The target is a bacterial 2-iminobutanoate/2-iminopropanoate deaminase. The site is mostly loops, with one face of a helix and a little strand alongside, and the binder is an antibody Fv. Every structure and every effect on binding described here is a model's estimate, presumably a reasonable one, and none was measured.

Target sequence: MGNIIRKDTNNRMSQIVIHNDTMYLAGQVGSVETKDVSTQTSEVLNKIDNLLKNAGSDKTKILSAIIYLSNISDFNKMNKVWDNWLPENCAPARATIEAKLVLPKLLVEISIIATR

Starting Fv: VH: EVQLVQSGAEVKKPGESLKISCKGSGYIFTHYSIGWVRQMPGKGLEWMGLIYISESSTEYSPSFQGQVTISADKSITTAYLQWSSLKASDTAMYYCARVYSSRGEFSISWGQGTLVTVSS VL: DIVMTQTPLSSPVTLGQPASISCRSSQSLYLPAFGDQLSWLQQRPGQPPRLLIYEASKRYSGVPDRFSGSGAGTDFTLKISRVEAEDVGVYYCMQYKEDPKTFGGGTKVEIK

Structure prediction before any mutation:
Amino acid sequence: MGNIIRKDTNNRMSQIVIHNDTMYLAGQVGSVETKDVSTQTSEVLNKIDNLLKNAGSDKTKILSAIIYLSNISDFNKMNKVWDNWLPENCAPARATIEAKLVLPKLLVEISIIATR
Amino acid sequence: EVQLVQSGAEVKKPGESLKISCKGSGYIFTHYSIGWVRQMPGKGLEWMGLIYISESSTEYSPSFQGQVTISADKSITTAYLQWSSLKASDTAMYYCARVYSSRGEFSISWGQGTLVTVSS
Amino acid sequence: DIVMTQTPLSSPVTLGQPASISCRSSQSLYLPAFGDQLSWLQQRPGQPPRLLIYEASKRYSGVPDRFSGSGAGTDFTLKISRVEAEDVGVYYCMQYKEDPKTFGGGTKVEIK
Repeated sequence: MGNIIRKDTNNRMSQIVIHNDTMYLAGQVGSVETKDVSTQTSEVLNKIDNLLKNAGSDKTKILSAIIYLSNISDFNKMNKVWDNWLPENCAPARATIEAKLVLPKLLVEISIIATR
Repeated sequence: EVQLVQSGAEVKKPGESLKISCKGSGYIFTHYSIGWVRQMPGKGLEWMGLIYISESSTEYSPSFQGQVTISADKSITTAYLQWSSLKASDTAMYYCARVYSSRGEFSISWGQGTLVTVSS
Repeated sequence: DIVMTQTPLSSPVTLGQPASISCRSSQSLYLPAFGDQLSWLQQRPGQPPRLLIYEASKRYSGVPDRFSGSGAGTDFTLKISRVEAEDVGVYYCMQYKEDPKTFGGGTKVEIK
């Protein structure tokens, strides 16, 4: 209890949970007002940057990433954005899968575990 | 600061064409959709349609399908609403709106409006 | 299209007293994980609309706490706990669950 920190919490979930130096981010999604997976990926990665920064971390400290795509055919478009965003020598353990996301207009969701 | 600046008021005659603009600034233009809303004199708000900027894809409300054209120019961060042949019933205030909707988040930012008057 | 029905059409209110505005949708506005896709907008005389409430009950940044939203599914309410002179204007509910977005007919709030 005393060493678990929860940030941006509502009745159902927290945007960030920290236990010791390990940070667990809620899955991040982009806008349903965007039809392009490259743009949604960029938006999601920007949200991840902000969450990490607010918790005293950054994208060089990401340990694990799970990427959910509504269509696996978007793999290369998503990777182009991801690869451009990722710093040299900081690649996390990563999985990418196809999954039906909570809304049809959502094209990508990214779940992050990071250290501080 | 997010700003949507619309082109100035227009006085037109029936049958003329018109293209009004909405220039966005202070944000990444391609990350949002731009919608257009009509408000006839003394009436409420009516959603006309929107453009998904990143794909240049448009969706129209049924009553406006084929009546107007919504477009955008990404290079100057500007969205447009266009009539090929104006009618007197097109007299109204027209607002552009930047829409964002994600999990736990929603915003809608409005331009100042463009008054279009169509009279003989 | 989702039809939004708003009542009353006009709400004259004594300064400092509460106002309540009702909005009903032709279908549920609820989306799993996203909540009720219902917003409330304020349009002061001669101005563009502005966002007050989203997700039925969440106050947008900078909106005074005298504005509150409630309801779920198809029935929603906007309340102003103590009407001030600056609250004069027309209030709209708007659904953003699906395209096209649709508005209620508006409720004029005025000081009597």

Numbering runs sequentially along each chain. At the start, heavy CDR3 lies along the target loop from G27 to E33 and reaches E43 and K47 on the helix. Heavy CDR1 meets target E33, T34 and T39, and heavy CDR2 gathers around target K35. Light CDR1 covers a hydrophobic patch of target V102, L103 and L106, while light CDR3 forms salt bridges with target E33 and K105.

## Design 1: heavy Y100→L/E105→D

Both mutations are in CDR3. Heavy Y100 rests against target S31 and E43 and hydrogen bonds to E43, while heavy E105 forms a salt bridge with target K47.

This design is predicted to bind far worse than the start, which remains the running best. The model cannot place it reliably, so there are no new contacts to read. Leucine lacks the ring and hydroxyl, and aspartate has a shorter reach than glutamate; either change or both could be responsible.

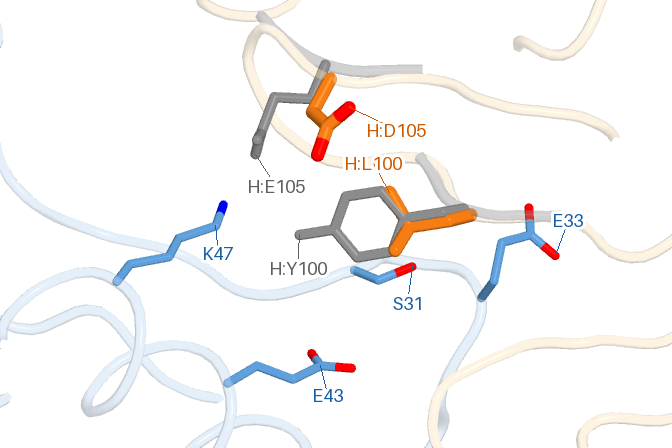
Heavy Y100→L/E105→D near target S31, E43 and K47, with old side chains gray, new ones orange and target residues blue. These views use one predicted model apiece and draw its polar contacts as dashes; only those that persist from model to model count as bonds in the text.

## Design 2: heavy Y52→F

Heavy Y52 in CDR2 lies against target E33 and K35 and hydrogen bonds to target K105. Phenylalanine removes only its hydroxyl.

Computed binding is essentially unchanged, and the mutation is not kept. The ring still meets target E33 and K35, but the hydrogen bond is gone, which suggests that this bond adds little.

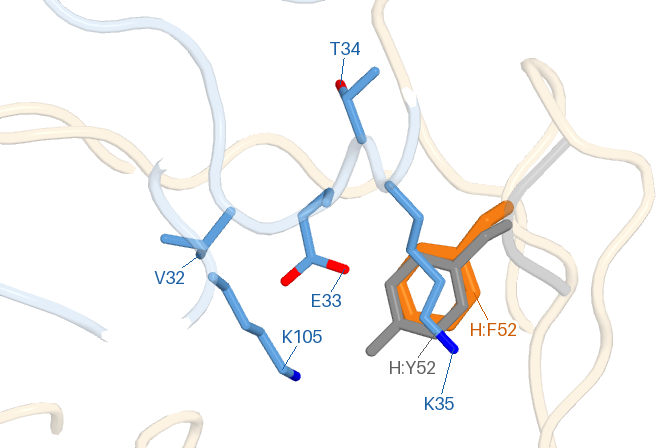
Heavy Y52→F beside target E33, K35 and K105.

## Design 3: heavy E105→F

Here the CDR3 glutamate that pairs with target K47 becomes a large, uncharged aromatic.

The calculation strongly disfavors it, so the glutamate stays. Heavy F105 finds no stable partner on the target. The cost may come from removing a negative charge near the lysine, from a bulky ring disturbing CDR3, or from both.

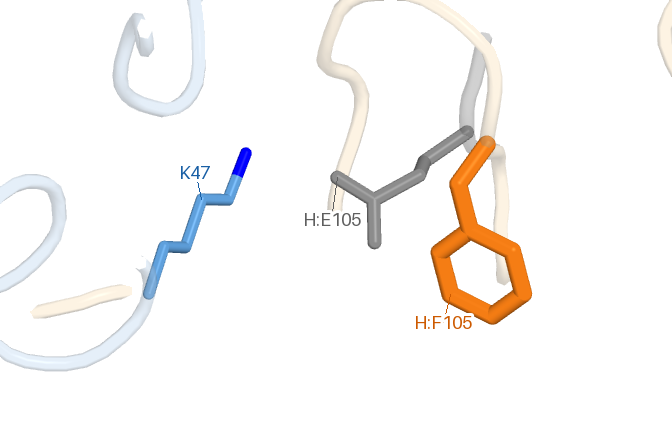
Heavy E105→F with target K47.

## Design 4: light F34→V

Light F34 in CDR1 covers target V102, L103 and L106. Valine is also hydrophobic, but much smaller.

By the score the two are about level, and the start stays in place. Light V34 reaches only target L103. Elsewhere, heavy R103 picks up target V102, heavy S54 meets target T39, and heavy H31 shifts from T39 to E43, while heavy S102 loses hydrogen bonds to target V29 and K47. These changes may offset one another, or partial cover of the patch may be enough.

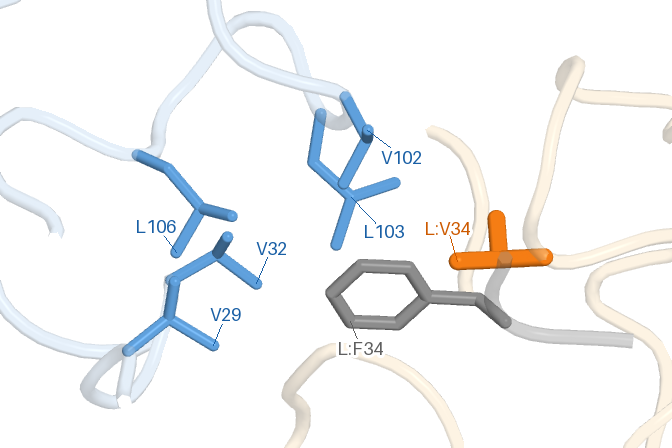
Light F34→V at target V102, L103 and L106.

## Design 5: heavy E55→Y

Heavy E55 in CDR2 sits against target K35 and D36. Tyrosine removes its charge and adds a ring.

Computed binding goes down, and the mutation is dropped. Heavy Y55 touches only target K35. Among the shifts nearby, heavy S54 gains a hydrogen bond to target D36 and heavy Y52 loses its bond to target K105. That bond looked dispensable in design 2, so a likelier explanation is that an acid suits the neighborhood of target K35 better than a bulky neutral ring.

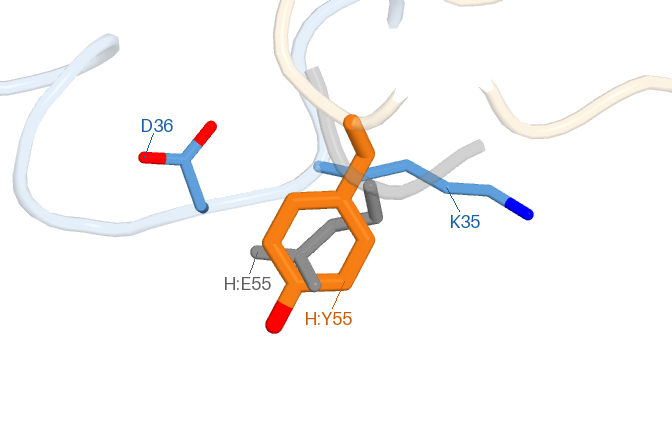
Heavy E55→Y next to target K35 and D36.

## Design 6: heavy E55→N/Y100→N

Asparagine replaces both heavy E55, which contacts target K35 and D36, and heavy Y100, which contacts target S31 and E43.

The pair is computed to be very unfavorable and is not carried forward. No trustworthy arrangement of the complex emerges. Like design 1, this one removes heavy Y100, which makes that loss a suspect, although each design has a second mutation that could contribute.

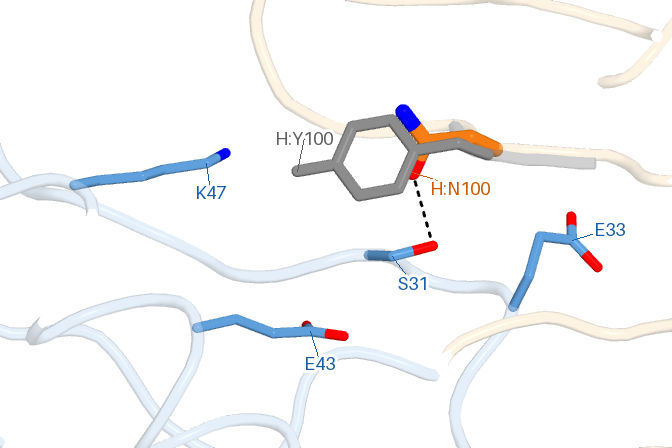
Heavy Y100→N among target S31, E33, E43 and K47.

## Design 7: heavy Y52→K/S57→D

This puts two new charges into CDR2. Heavy Y52 contacts target E33, K35 and K105, and heavy S57 hydrogen bonds to target K35.

The result is far inferior by the score, leaving the running best unchanged. Its binding geometry is too uncertain to interpret. Lysine gives up the ring and could be repelled by the two target lysines, but the aspartate's share of the effect is unknown.

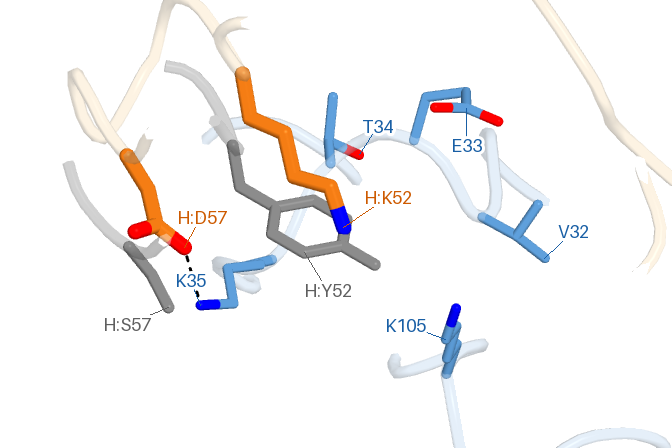
Heavy Y52→K/S57→D with target E33, K35 and K105.

## Design 8: heavy E59→D

Heavy E59 in CDR2 makes a salt bridge with target K35. Aspartate keeps the charge on a side chain one carbon shorter.

The calculation has no real preference, so glutamate is retained. Heavy D59 has no consistent contact with the target, while heavy H31 gains contact with target E43 and heavy S54 with target T39. The bridge seems to be worth little, as is common for charge pairs that compete with water.

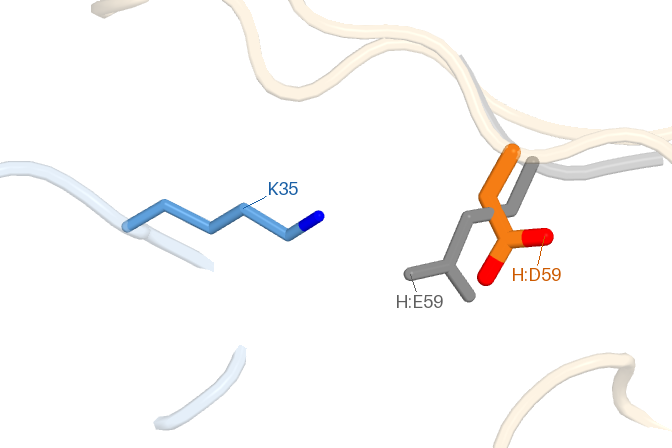
Heavy E59→D and target K35.

## Design 9: heavy Y100→Q

Now heavy Y100, the partner of target S31 and E43, changes alone. Glutamine can still hydrogen bond but has no ring.

Computed binding falls sharply, and the tyrosine stays. The model settles on no dependable placement for this Fv. Taken with designs 1 and 6, this suggests that the broad, rigid tyrosine helps seat CDR3 between the target's loop and helix. None of these variants separates the role of the ring from that of its hydroxyl.

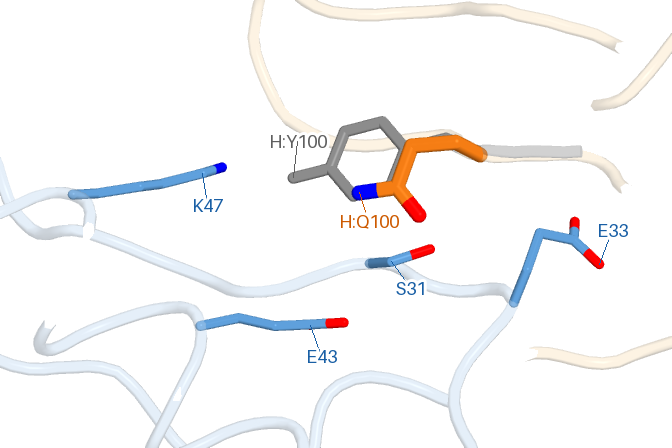
Heavy Y100→Q near target S31, E43 and K47.

## Design 10: heavy E55→D/light A33→E

Heavy E55, against target K35 and D36, becomes a shorter acid. Light A33 in CDR1, which only grazes target V102, gains length and a negative charge.

The combination is predicted to bind better and becomes the running best, with both mutations carried forward. Heavy D55 keeps contact with target K35 but leaves D36, possibly easing repulsion between the acids. However, light E33 lands near the like charge of target E109, and heavy E59 loses its salt bridge. The contacts do not readily explain the gain, and neither mutation can be credited alone.

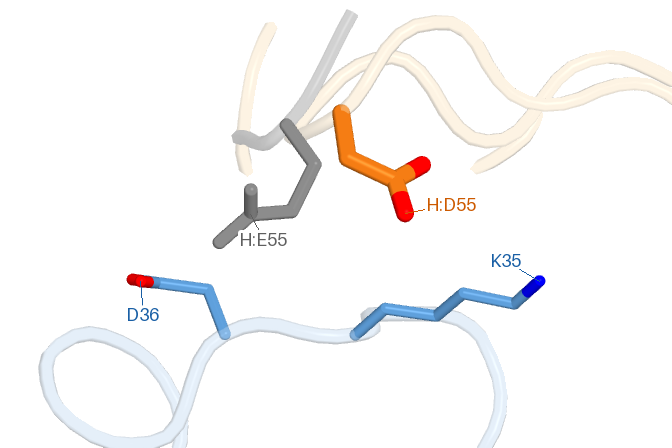
Heavy E55→D beside target K35 and D36.

## Design 11: light E33→N

The new light E33, close to target E109, is exchanged for a shorter, neutral amide.

This is disfavored by the calculation, so the glutamate is kept. Light N33 makes only glancing contact with target R12 and M13. Removing an apparent repulsion evidently does not guarantee a gain. Glutamate's reach, or a longer-range attraction to target R12, may matter, but the contacts do not settle it.

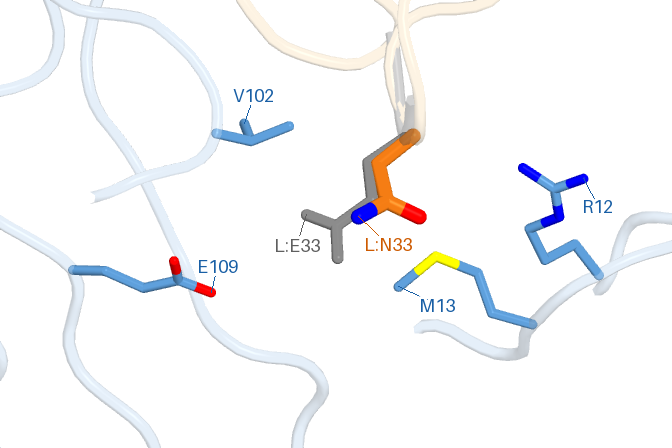
Light E33→N with target R12, M13, V102 and E109.

## Design 12: heavy S101→N

Heavy S101 in CDR3 uses its backbone to hydrogen bond with target S31 and with the backbone of target V32. Asparagine is a somewhat larger polar residue.

Computed binding goes up, and the mutation joins the running best. Heavy N101 preserves both bonds and also rests against target V32. Elsewhere, heavy H31 gains contact with target E43, and heavy E105 loses its salt bridge to target K47. The added packing probably accounts for the gain. Since the bridge can go in an improved design, its loss alone may not explain design 3.

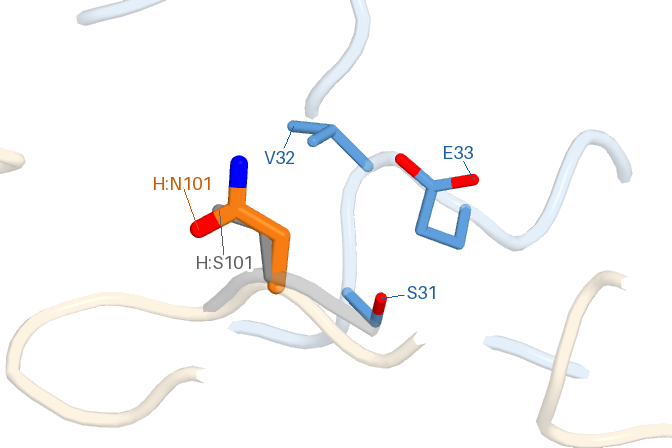
Heavy S101→N along target S31, V32 and E33.

## Design 13: heavy S57→T/V99→I

Each mutation adds one carbon. In the running best, heavy S57 in CDR2 only brushes target K35, and heavy V99 in CDR3 lies against target E33.

The pair is computed to be roughly neutral, and neither is adopted. Heavy T57 and I99 make the same contacts as the residues they replace, so the extra bulk appears to fit without finding anything new to hold.

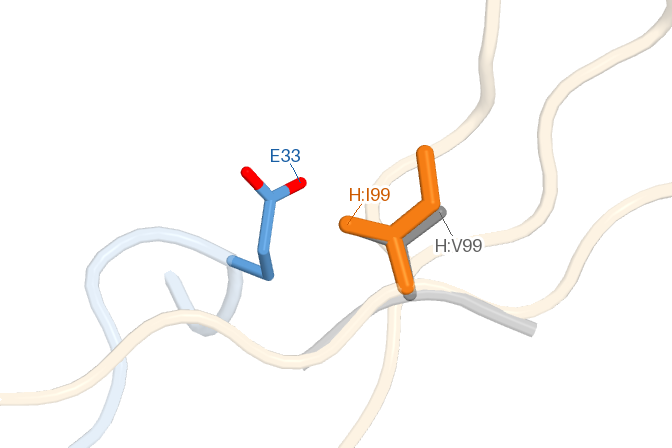
Heavy V99→I next to target E33.

## Design 14: heavy H31→W

Heavy H31 in CDR1 touches target T39 and E43, and its backbone hydrogen bonds to target T34. Tryptophan presents a larger ring system.

The mutation is favored by the calculation and is kept. Heavy W31 retains the backbone bond and the contact with target E43, and trades T39 for N46 farther along the helix. Its broad face likely covers that surface better than histidine does.

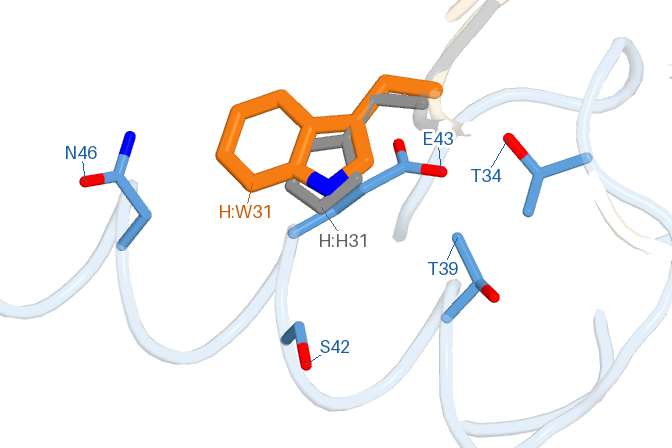
Heavy H31→W with target T34, T39, E43 and N46.

## What this target wants

The best design overall carries heavy H31→W/E55→D/S101→N and light A33→E. It is predicted to bind far better than the start, and its interface is modelled with confidence.

Final Fv: VH: EVQLVQSGAEVKKPGESLKISCKGSGYIFTWYSIGWVRQMPGKGLEWMGLIYISDSSTEYSPSFQGQVTISADKSITTAYLQWSSLKASDTAMYYCARVYNSRGEFSISWGQGTLVTVSS VL: DIVMTQTPLSSPVTLGQPASISCRSSQSLYLPEFGDQLSWLQQRPGQPPRLLIYEASKRYSGVPDRFSGSGAGTDFTLKISRVEAEDVGVYYCMQYKEDPKTFGGGTKVEIK

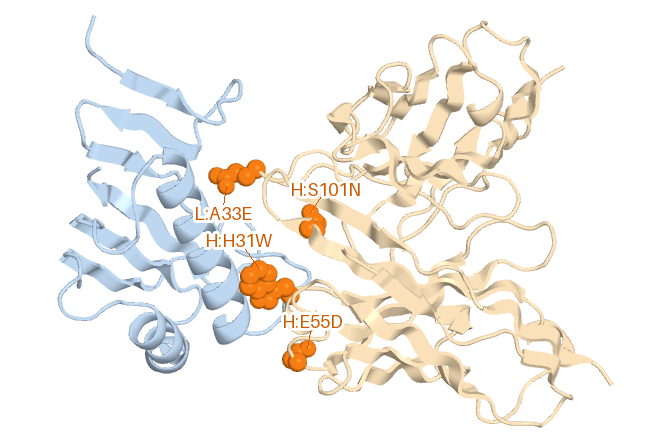
The whole final complex, with the target pale blue, the Fv pale orange and side chains that differ from the start as orange spheres.

The predictions favor an interface centered on heavy CDR3. Tyrosine is preferred at heavy 100, where in the final model it lies against target S31 and hydrogen bonds to K47. Heavy N101 adds packing to its backbone bonds, and heavy S102 and R103 hydrogen bond to the target backbone, with R103 also pairing with target E109. Those last two binder residues are never varied, so their importance is inferred from contacts alone, as is that of light D99 and K101, which pair with target K105 and E33.

Around this core, the calculation favors a large aromatic at heavy 31 against the helix, and the combination of aspartate at heavy 55 with glutamate at light 33. It accepts either tyrosine or phenylalanine at heavy 52, a smaller hydrophobe at light 34, and conservative changes at heavy 57, 59 and 99.

The changes to avoid, by these predictions, are nonaromatic replacements for heavy Y100, aromatics in place of the acids at heavy 55 and 105, asparagine at light 33, and lysine at heavy 52 together with aspartate at heavy 57.